# Editing a nanobody against an Okeania acyl carrier protein

The target was an acyl carrier protein from Okeania.

Target sequence: MNEQRTEQYYELIDKLVKCPNGKEPDVLDENIELVDAGFVSVLMQVGQAQIHHGNQDGAKFLFHLARELAKQLGLYPDPEAATTPAH

Starting nanobody, numbered sequentially along its chain: QVQLVESGGGLVQAGGSLRLSCAASGFTYDPIFTGWYRQAPGKQRELVAAIFDDGGTLYADFVKGRFTISRGNAKNTVYLQMNSLSVEDTAVYYCATVDEDEDDDLLLDYWGQGTQVTVSS

Predicted structure:
Amino acid sequence: MNEQRTEQYYELIDKLVKCPNGKEPDVLDENIELVDAGFVSVLMQVGQAQIHHGNQDGAKFLFHLARELAKQLGLYPDPEAATTPAH
Amino acid sequence: QVQLVESGGGLVQAGGSLRLSCAASGFTYDPIFTGWYRQAPGKQRELVAAIFDDGGTLYADFVKGRFTISRGNAKNTVYLQMNSLSVEDTAVYYCATVDEDEDDDLLLDYWGQGTQVTVSS
Repeated sequence: MNEQRTEQYYELIDKLVKCPNGKEPDVLDENIELVDAGFVSVLMQVGQAQIHHGNQDGAKFLFHLARELAKQLGLYPDPEAATTPAH
Repeated sequence: QVQLVESGGGLVQAGGSLRLSCAASGFTYDPIFTGWYRQAPGKQRELVAAIFDDGGTLYADFVKGRFTISRGNAKNTVYLQMNSLSVEDTAVYYCATVDEDEDDDLLLDYWGQGTQVTVSS
């Protein structure tokens, strides 16, 4: 992932954090070319950084978004055994 | 206290396979996700793969279908099956979790010590 692409990811995250509640789908649609596996990876990394900076609400938002986008993108599913409950 | 222990690393020839394991221990283990990361000498740590508590998975672009993240029958073990390894995959591989503390709903992250994967040509 190159530095220019990474900066674009950070800018998109900033827009999502600052947009009014409920506008996140619109922001994502306007930037759909950036919504890929790399973006989800950066979301997770920024979310972890927010934990260390004490921003729990920000971290929860970013992890929620990462999980939803990963499901929608259909990124490499694990083998069948990975979804077996261990209860 | 949560402890993460990676295993399964080692020396392998290019084209070979390794299976990494991340075992978690502790009385209050409840991860939101578990991820595998790697760091090669002189490079920044990068995500390789992640598995979320709802079963969703994520792979970095460089994986290109070669690796598979999975969870064992017990929820406290996560695997990374690595196939078609090349020299560029040589790195220390770390597992990390983000957990929610049951007592105060705070997110915490935990990291293992890392396991070396070395791919020779």

All structures and effects on binding were computed rather than measured.

## 1. Variant I32L

I32L retained about the predicted affinity of the starting design. In the binder's CDR1, I32 had made no stable contact, and leucine only grazed target R67. Binder D54 gained a salt bridge to that arginine without evident benefit, and the edit was not kept.

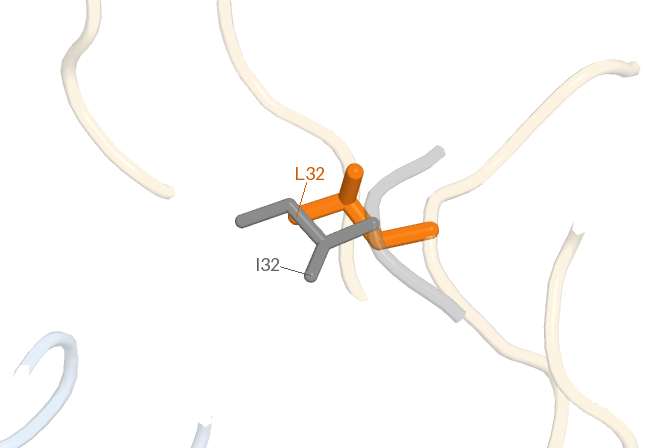
I32L, with the old side chain in gray and the new in orange; target residues, blue in other close-ups, were too distant to draw. Dashes in these pictures mark polar contacts in a single prediction; the text follows the consensus of the predictions, so the two can differ.

## 2. Variant D54Q

The D54Q complex was predicted to be about as tight as the starting one. In CDR2, D54 had formed a salt bridge with target K71, whereas glutamine merely brushed target Y76. The salt bridge therefore seemed to contribute little. The starting design remained the best so far.

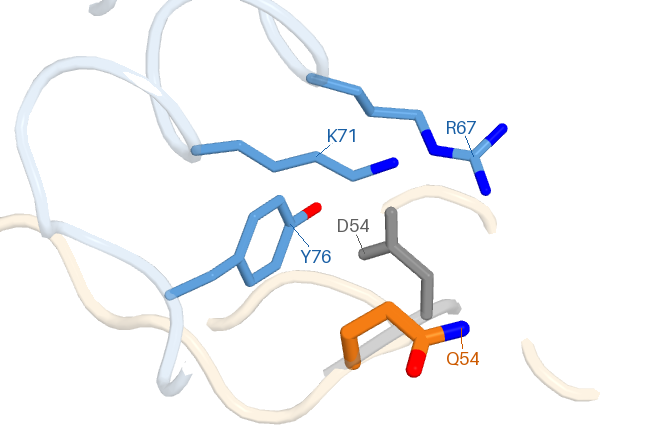
D54Q with target R67, K71 and Y76.

## 3. Variant D99S/L106D

With D99S/L106D, the binder was expected to bind much as before. Neither residue at CDR3 position 99 engaged the target steadily, and D106 lay against target Q56 as leucine had, suggesting that this contact needed no hydrophobic side chain. Binder T57 gained a backbone-to-backbone hydrogen bond with target L75. Neither edit was kept.

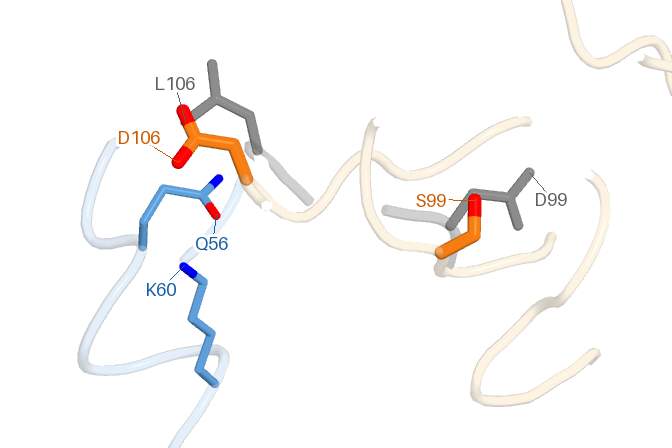
L106D and D99S with target Q56 and K60.

## 4. Variant L58V/L106N

Versus the starting design, L58V/L106N was predicted to be the stronger binder. In CDR2, L58 had rested on target A37, V40 and L75, while the shorter valine met V40 and S41. N106 preserved the contact with target Q56.

The pose also shifted. Binder L47 gained packing and a backbone hydrogen bond with target Q45, and binder D54 formed a salt bridge with target R67, while binder F33 and V98 left target Q48. The smaller residue at 58 may have let the binder settle differently, although neither edit was tested alone. Both were carried forward.

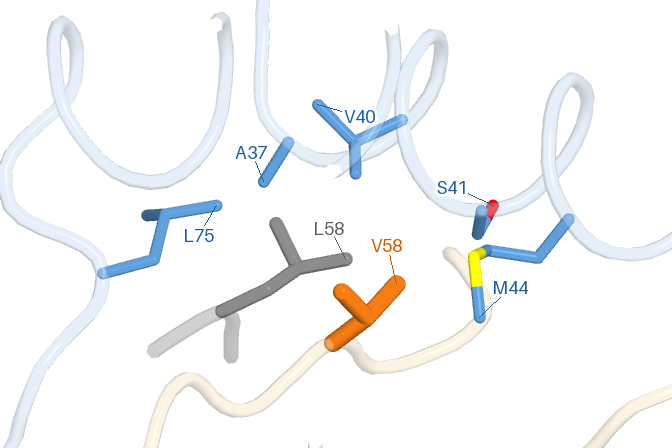
L58V with target A37, V40, S41, M44 and L75.

## 5. Variant G55V

The G55V variant was predicted to bind less strongly than the best design so far. G55 had lightly touched target L75, Y76 and P77, whereas valine pressed against A70 and K71 on a target helix. Binder A50 gained contact with target M44, but the losses included the salt bridge from binder D53 to target R67 and the packing of binder F52 against target A66. A branched side chain may have displaced CDR2, and the edit was dropped.

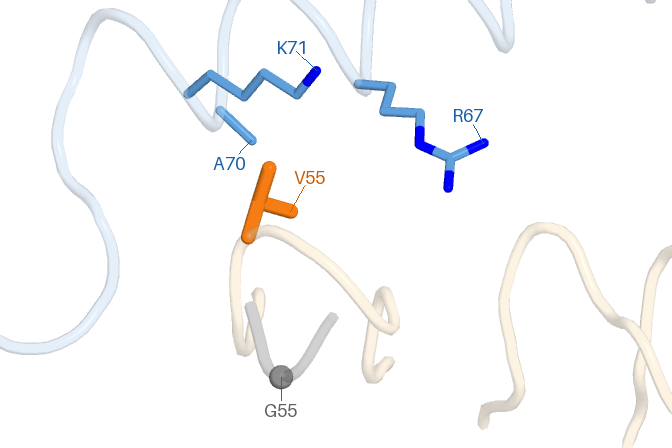
G55V with target R67, A70 and K71, the old binder superimposed on the new pose.

## 6. Variant V98I

V98I diminished predicted affinity versus the best design so far and was not kept. Isoleucine preserved this CDR3 position's packing against target I51 and F63 and also reached Q48. The contacts did not explain the decline.

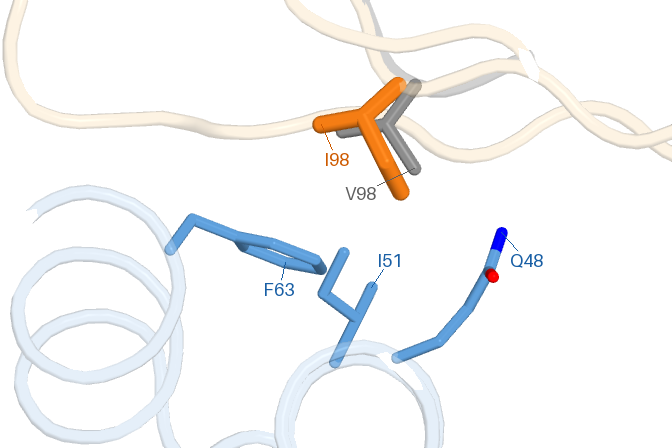
V98I with target Q48, I51 and F63.

## 7. Variant F52Y/N106S

The F52Y/N106S complex was modelled as less tight than that of the best design so far. In CDR2, tyrosine kept the contacts of F52 with target M44 and R67 but exchanged A66 for Y76. S106 only skimmed target Q56 and K60, where asparagine had packed against Q56. Binder W111 gained a hydrogen bond to target H52, while binder T57 lost its backbone pairing with target L75. The added hydroxyl may have suited a largely nonpolar patch poorly, but either edit could have been responsible. Both were dropped.

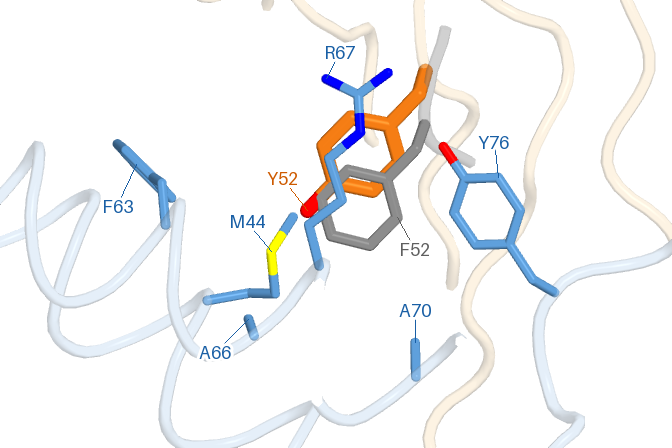
F52Y with target M44, F63, A66, R67, A70 and Y76.

## 8. Variant D53Y/G55S

With D53Y/G55S, the binder was expected to bind about as well as the best design so far. Y53 replaced the salt bridge to target R67 with a hydrogen bond and packing, plausibly a fair exchange because aromatic rings associate well with arginine. S55, like glycine, made only glancing contact with target Y76 and P77, and binder T57 lost its packing against P77. Neither edit was kept.

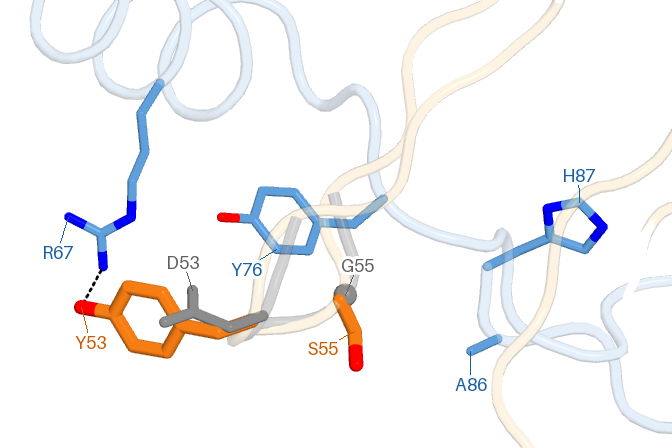
G55S and D53Y with target R67, Y76, A86 and H87.

## 9. Variant F33Y/G56F

Versus the best design so far, F33Y/G56F was computed to be the weaker binder and was set aside. In CDR1, Y33 sat on target M44 and F63 as phenylalanine had. G56 had only grazed target L75 and Y76, whereas F56 packed against both and against A70. Binder F52 lost target A66, and binder T57 lost its backbone pairing with target L75, suggesting that the new ring disturbed its neighbours.

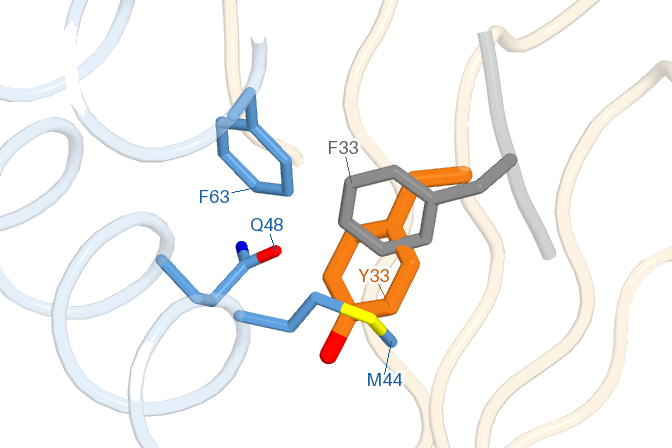
F33Y with target M44, Q48 and F63.

## 10. Variant F33L/G56F

The F33L/G56F variant was predicted to bind less strongly than the best design so far and was not kept. L33 still met target M44 and F63, and F56 lay against target A70 and Y76. Binder F52 again lost target A66, and binder D54 lost its hydrogen bond and packing with target Y76. As the edit shared with the previous variant, G56F was the likelier cause, though it was never isolated.

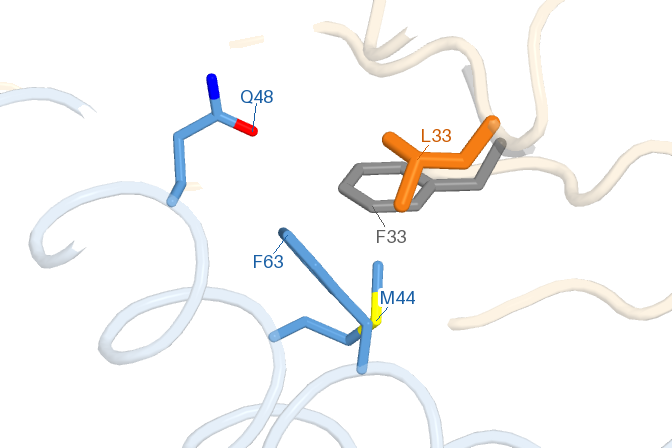
F33L with target M44, Q48 and F63.

## 11. Variant D54Y/G55T

D54Y/G55T lowered predicted affinity relative to the best design so far. D54 had made a salt bridge with target R67 and had both hydrogen-bonded to and packed against target Y76, but tyrosine found no stable partner. T55 packed against target P77, which glycine had only brushed. Binder F52 moved from target A66 to A70 and Y76, and binder D53 took up a hydrogen bond to Y76. Either the lost aspartate contacts or branching at 55 could have accounted for the decline. Both edits were dropped.

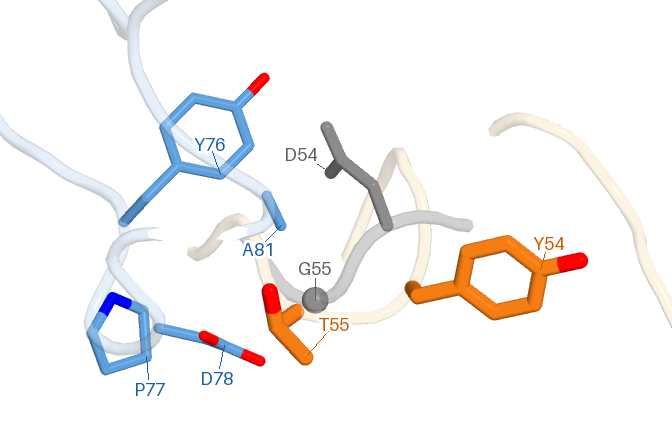
D54Y and G55T with target Y76, P77, D78 and A81, the old binder superimposed on the new pose.

## 12. Variant V98R

The V98R complex was predicted to be tighter than that of the best design so far. Valine had packed against target I51 and F63. Arginine gave up I51, kept F63 and hydrogen-bonded to target Q48. A long side chain with a polar tip probably suited this mixed surface, since isoleucine had reached Q48 but could offer it no such bond.

Binder F52, D53 and V58 gained packing against target A70, R67 and M44, respectively. Binder L47 lost its contact with target S41 and its hydrogen bond to Q45, and binder D54 lost its salt bridge. V98R was carried forward.

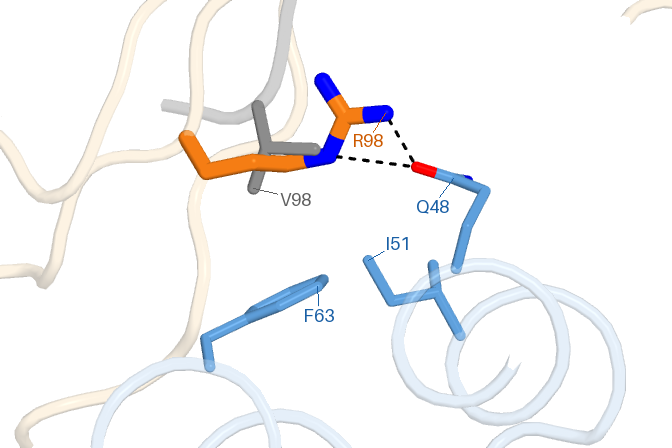
V98R with target Q48, I51 and F63.

## 13. Variant F52E/D105Q

With F52E/D105Q, the binder was expected to bind far less avidly than the best design so far. F52 had covered target M44, A66, R67 and A70, and the backbone of D105 had hydrogen-bonded to target K60. The variant could not be placed reliably on the target, so its contacts were unknown. Burying a carboxylate in place of the ring was a plausible cause, although D105Q could not be excluded. Neither edit was kept.

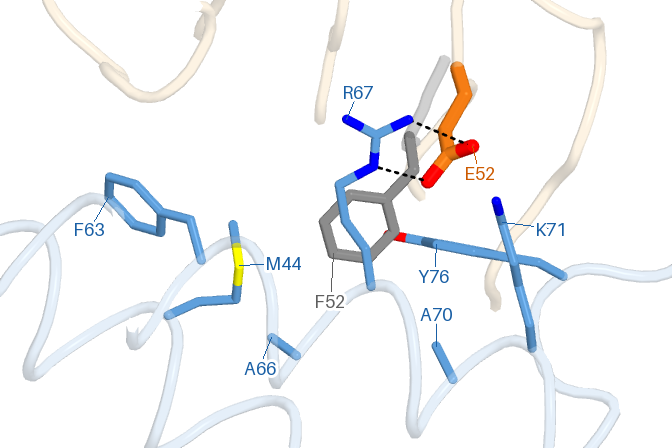
F52E with target M44, F63, A66, R67, A70, K71 and Y76.

## 14. Variant T57L/D105G

Versus the best design so far, T57L/D105G was predicted to be the stronger binder. L57 gave up threonine's side-chain hydrogen bond to the target L75 backbone, but kept the backbone pairing with L75 and the contact with P77, and added Y76. G105 preserved the backbone hydrogen bond to target K60, and binder L47 gained packing against target M44. Broader nonpolar contact with the target loop may have helped, as may glycine's flexibility in CDR3. The two edits were not separated, and both were carried forward.

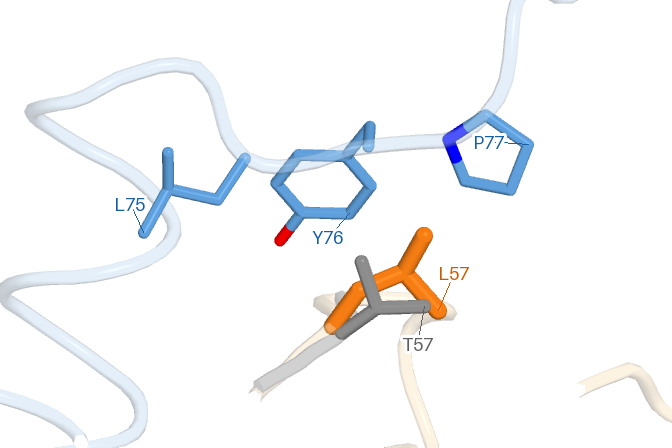
T57L with target L75, Y76 and P77.

## 15. Variant I32Q/L107Q

The I32Q/L107Q variant was computed to bind far less strongly than the best design so far. I32 had by then come to rest on target H64, whereas glutamine only grazed F63 and H64. In CDR3, L107 had packed against target I51, K60 and F63 and made a backbone hydrogen bond to Q56, but Q107 retained only K60. The hydrogen bond from binder R98 to target Q48 was among the other losses. Polar amides appeared to be poor substitutes at one or both sites, and the edits were dropped.

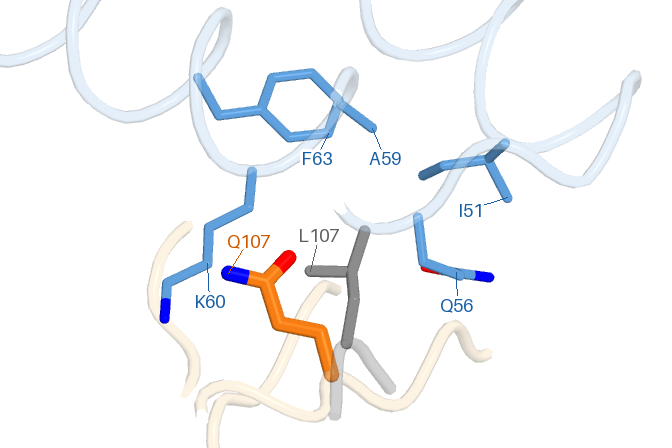
L107Q with target I51, Q56, A59, K60 and F63.

## 16. Variant R98V

R98V greatly diminished predicted affinity versus the best design so far. The restored valine met target I51 and F63 but lacked arginine's hydrogen bond to Q48. Binder Y37 and D109 bonded to that glutamine instead, while binder I32, F52 and L57 lost target H64, A70 and Y76, respectively. Arginine thus seemed to support the fit of the wider interface, and it stayed.

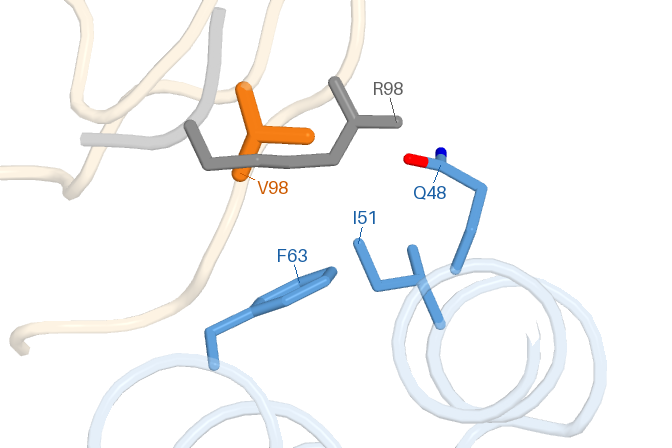
R98V with target Q48, I51 and F63.

## 17. Variant G56Y/V58S

The G56Y/V58S complex was modelled as far less tight than that of the best design so far. Y56 packed against target A70, K71, G74 and Y76, where glycine had made little contact, but binder D54 lost its hold on Y76. S58 only skimmed target V40, S41 and M44, which valine had covered. Crowding at 56, lost nonpolar packing at 58, or both may have been responsible. Neither edit was kept.

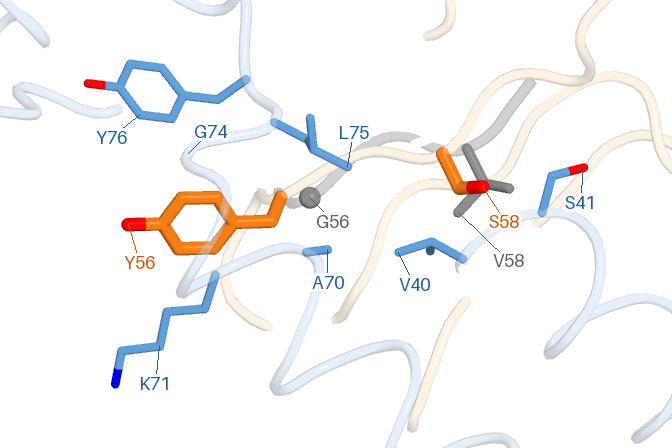
G56Y and V58S with target V40, S41, A70, K71, G74, L75 and Y76.

## 18. Variant I32H

With I32H, the binder was expected to bind far less avidly than the best design so far. Isoleucine had packed against target H64, whereas histidine made no stable contact. Binder F33 also lost target F63, and binder D109 lost target I51. Since leucine had been tolerated, albeit in the starting pose, an aliphatic residue here probably helped to seat CDR1. The edit was dropped.

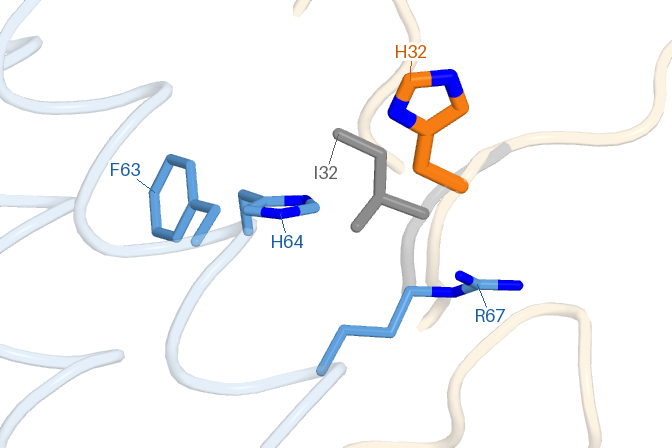
I32H with target F63, H64 and R67.

## Final design

The best design overall was variant 14, which carried T57L/L58V/V98R/D105G/L106N. It was predicted to bind far better than the starting design, and its interface was modelled with confidence.

Final sequence: QVQLVESGGGLVQAGGSLRLSCAASGFTYDPIFTGWYRQAPGKQRELVAAIFDDGGLVYADFVKGRFTISRGNAKNTVYLQMNSLSVEDTAVYYCATRDEDEDDGNLLDYWGQGTQVTVSS

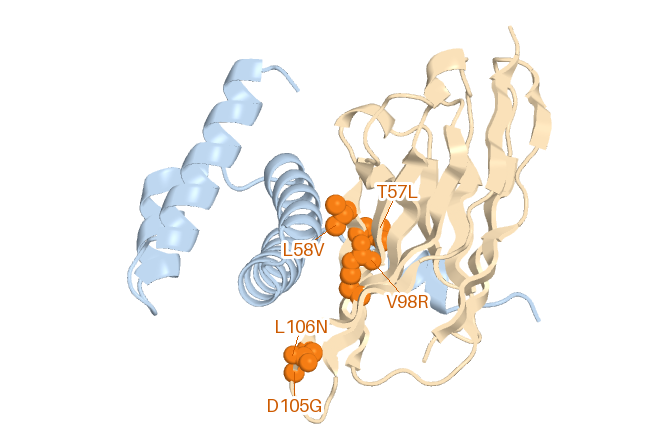
The final complex, with the target in pale blue, the binder in pale orange and side chains that differ from the start as orange spheres.

## What the predictions favored

The predictions favored a hydrophobic core on the target's helices. Binder F33 lay on target M44 and F63, binder F52 on target M44, A66, R67 and A70, and binder L107 on target I51, K60 and F63. Aliphatic residues flanked this core, with isoleucine at 32 against target H64 and a compact valine at 58 against target V40, S41 and M44. Along the target's L75–P77 loop, binder L57 combined backbone pairing with nonpolar packing.

Among polar residues, the clearest preference was for arginine at binder position 98, hydrogen-bonded to target Q48 and lying against F63. It was the only gain traced to a single edit. Binder positions 53, 54 and 106 tolerated some substitutions, and position 105 needed only its backbone to bond with target K60.

The predictions disfavored valine or isoleucine at binder position 98, histidine at 32 and valine at 55. On the less direct evidence of paired edits, they also argued against threonine at 55, aromatic rings in place of G56, and more polar side chains at 52, 58 and 107. Added bulk at 55 and 56 created new contacts while established ones were lost, so these positions appeared best kept small.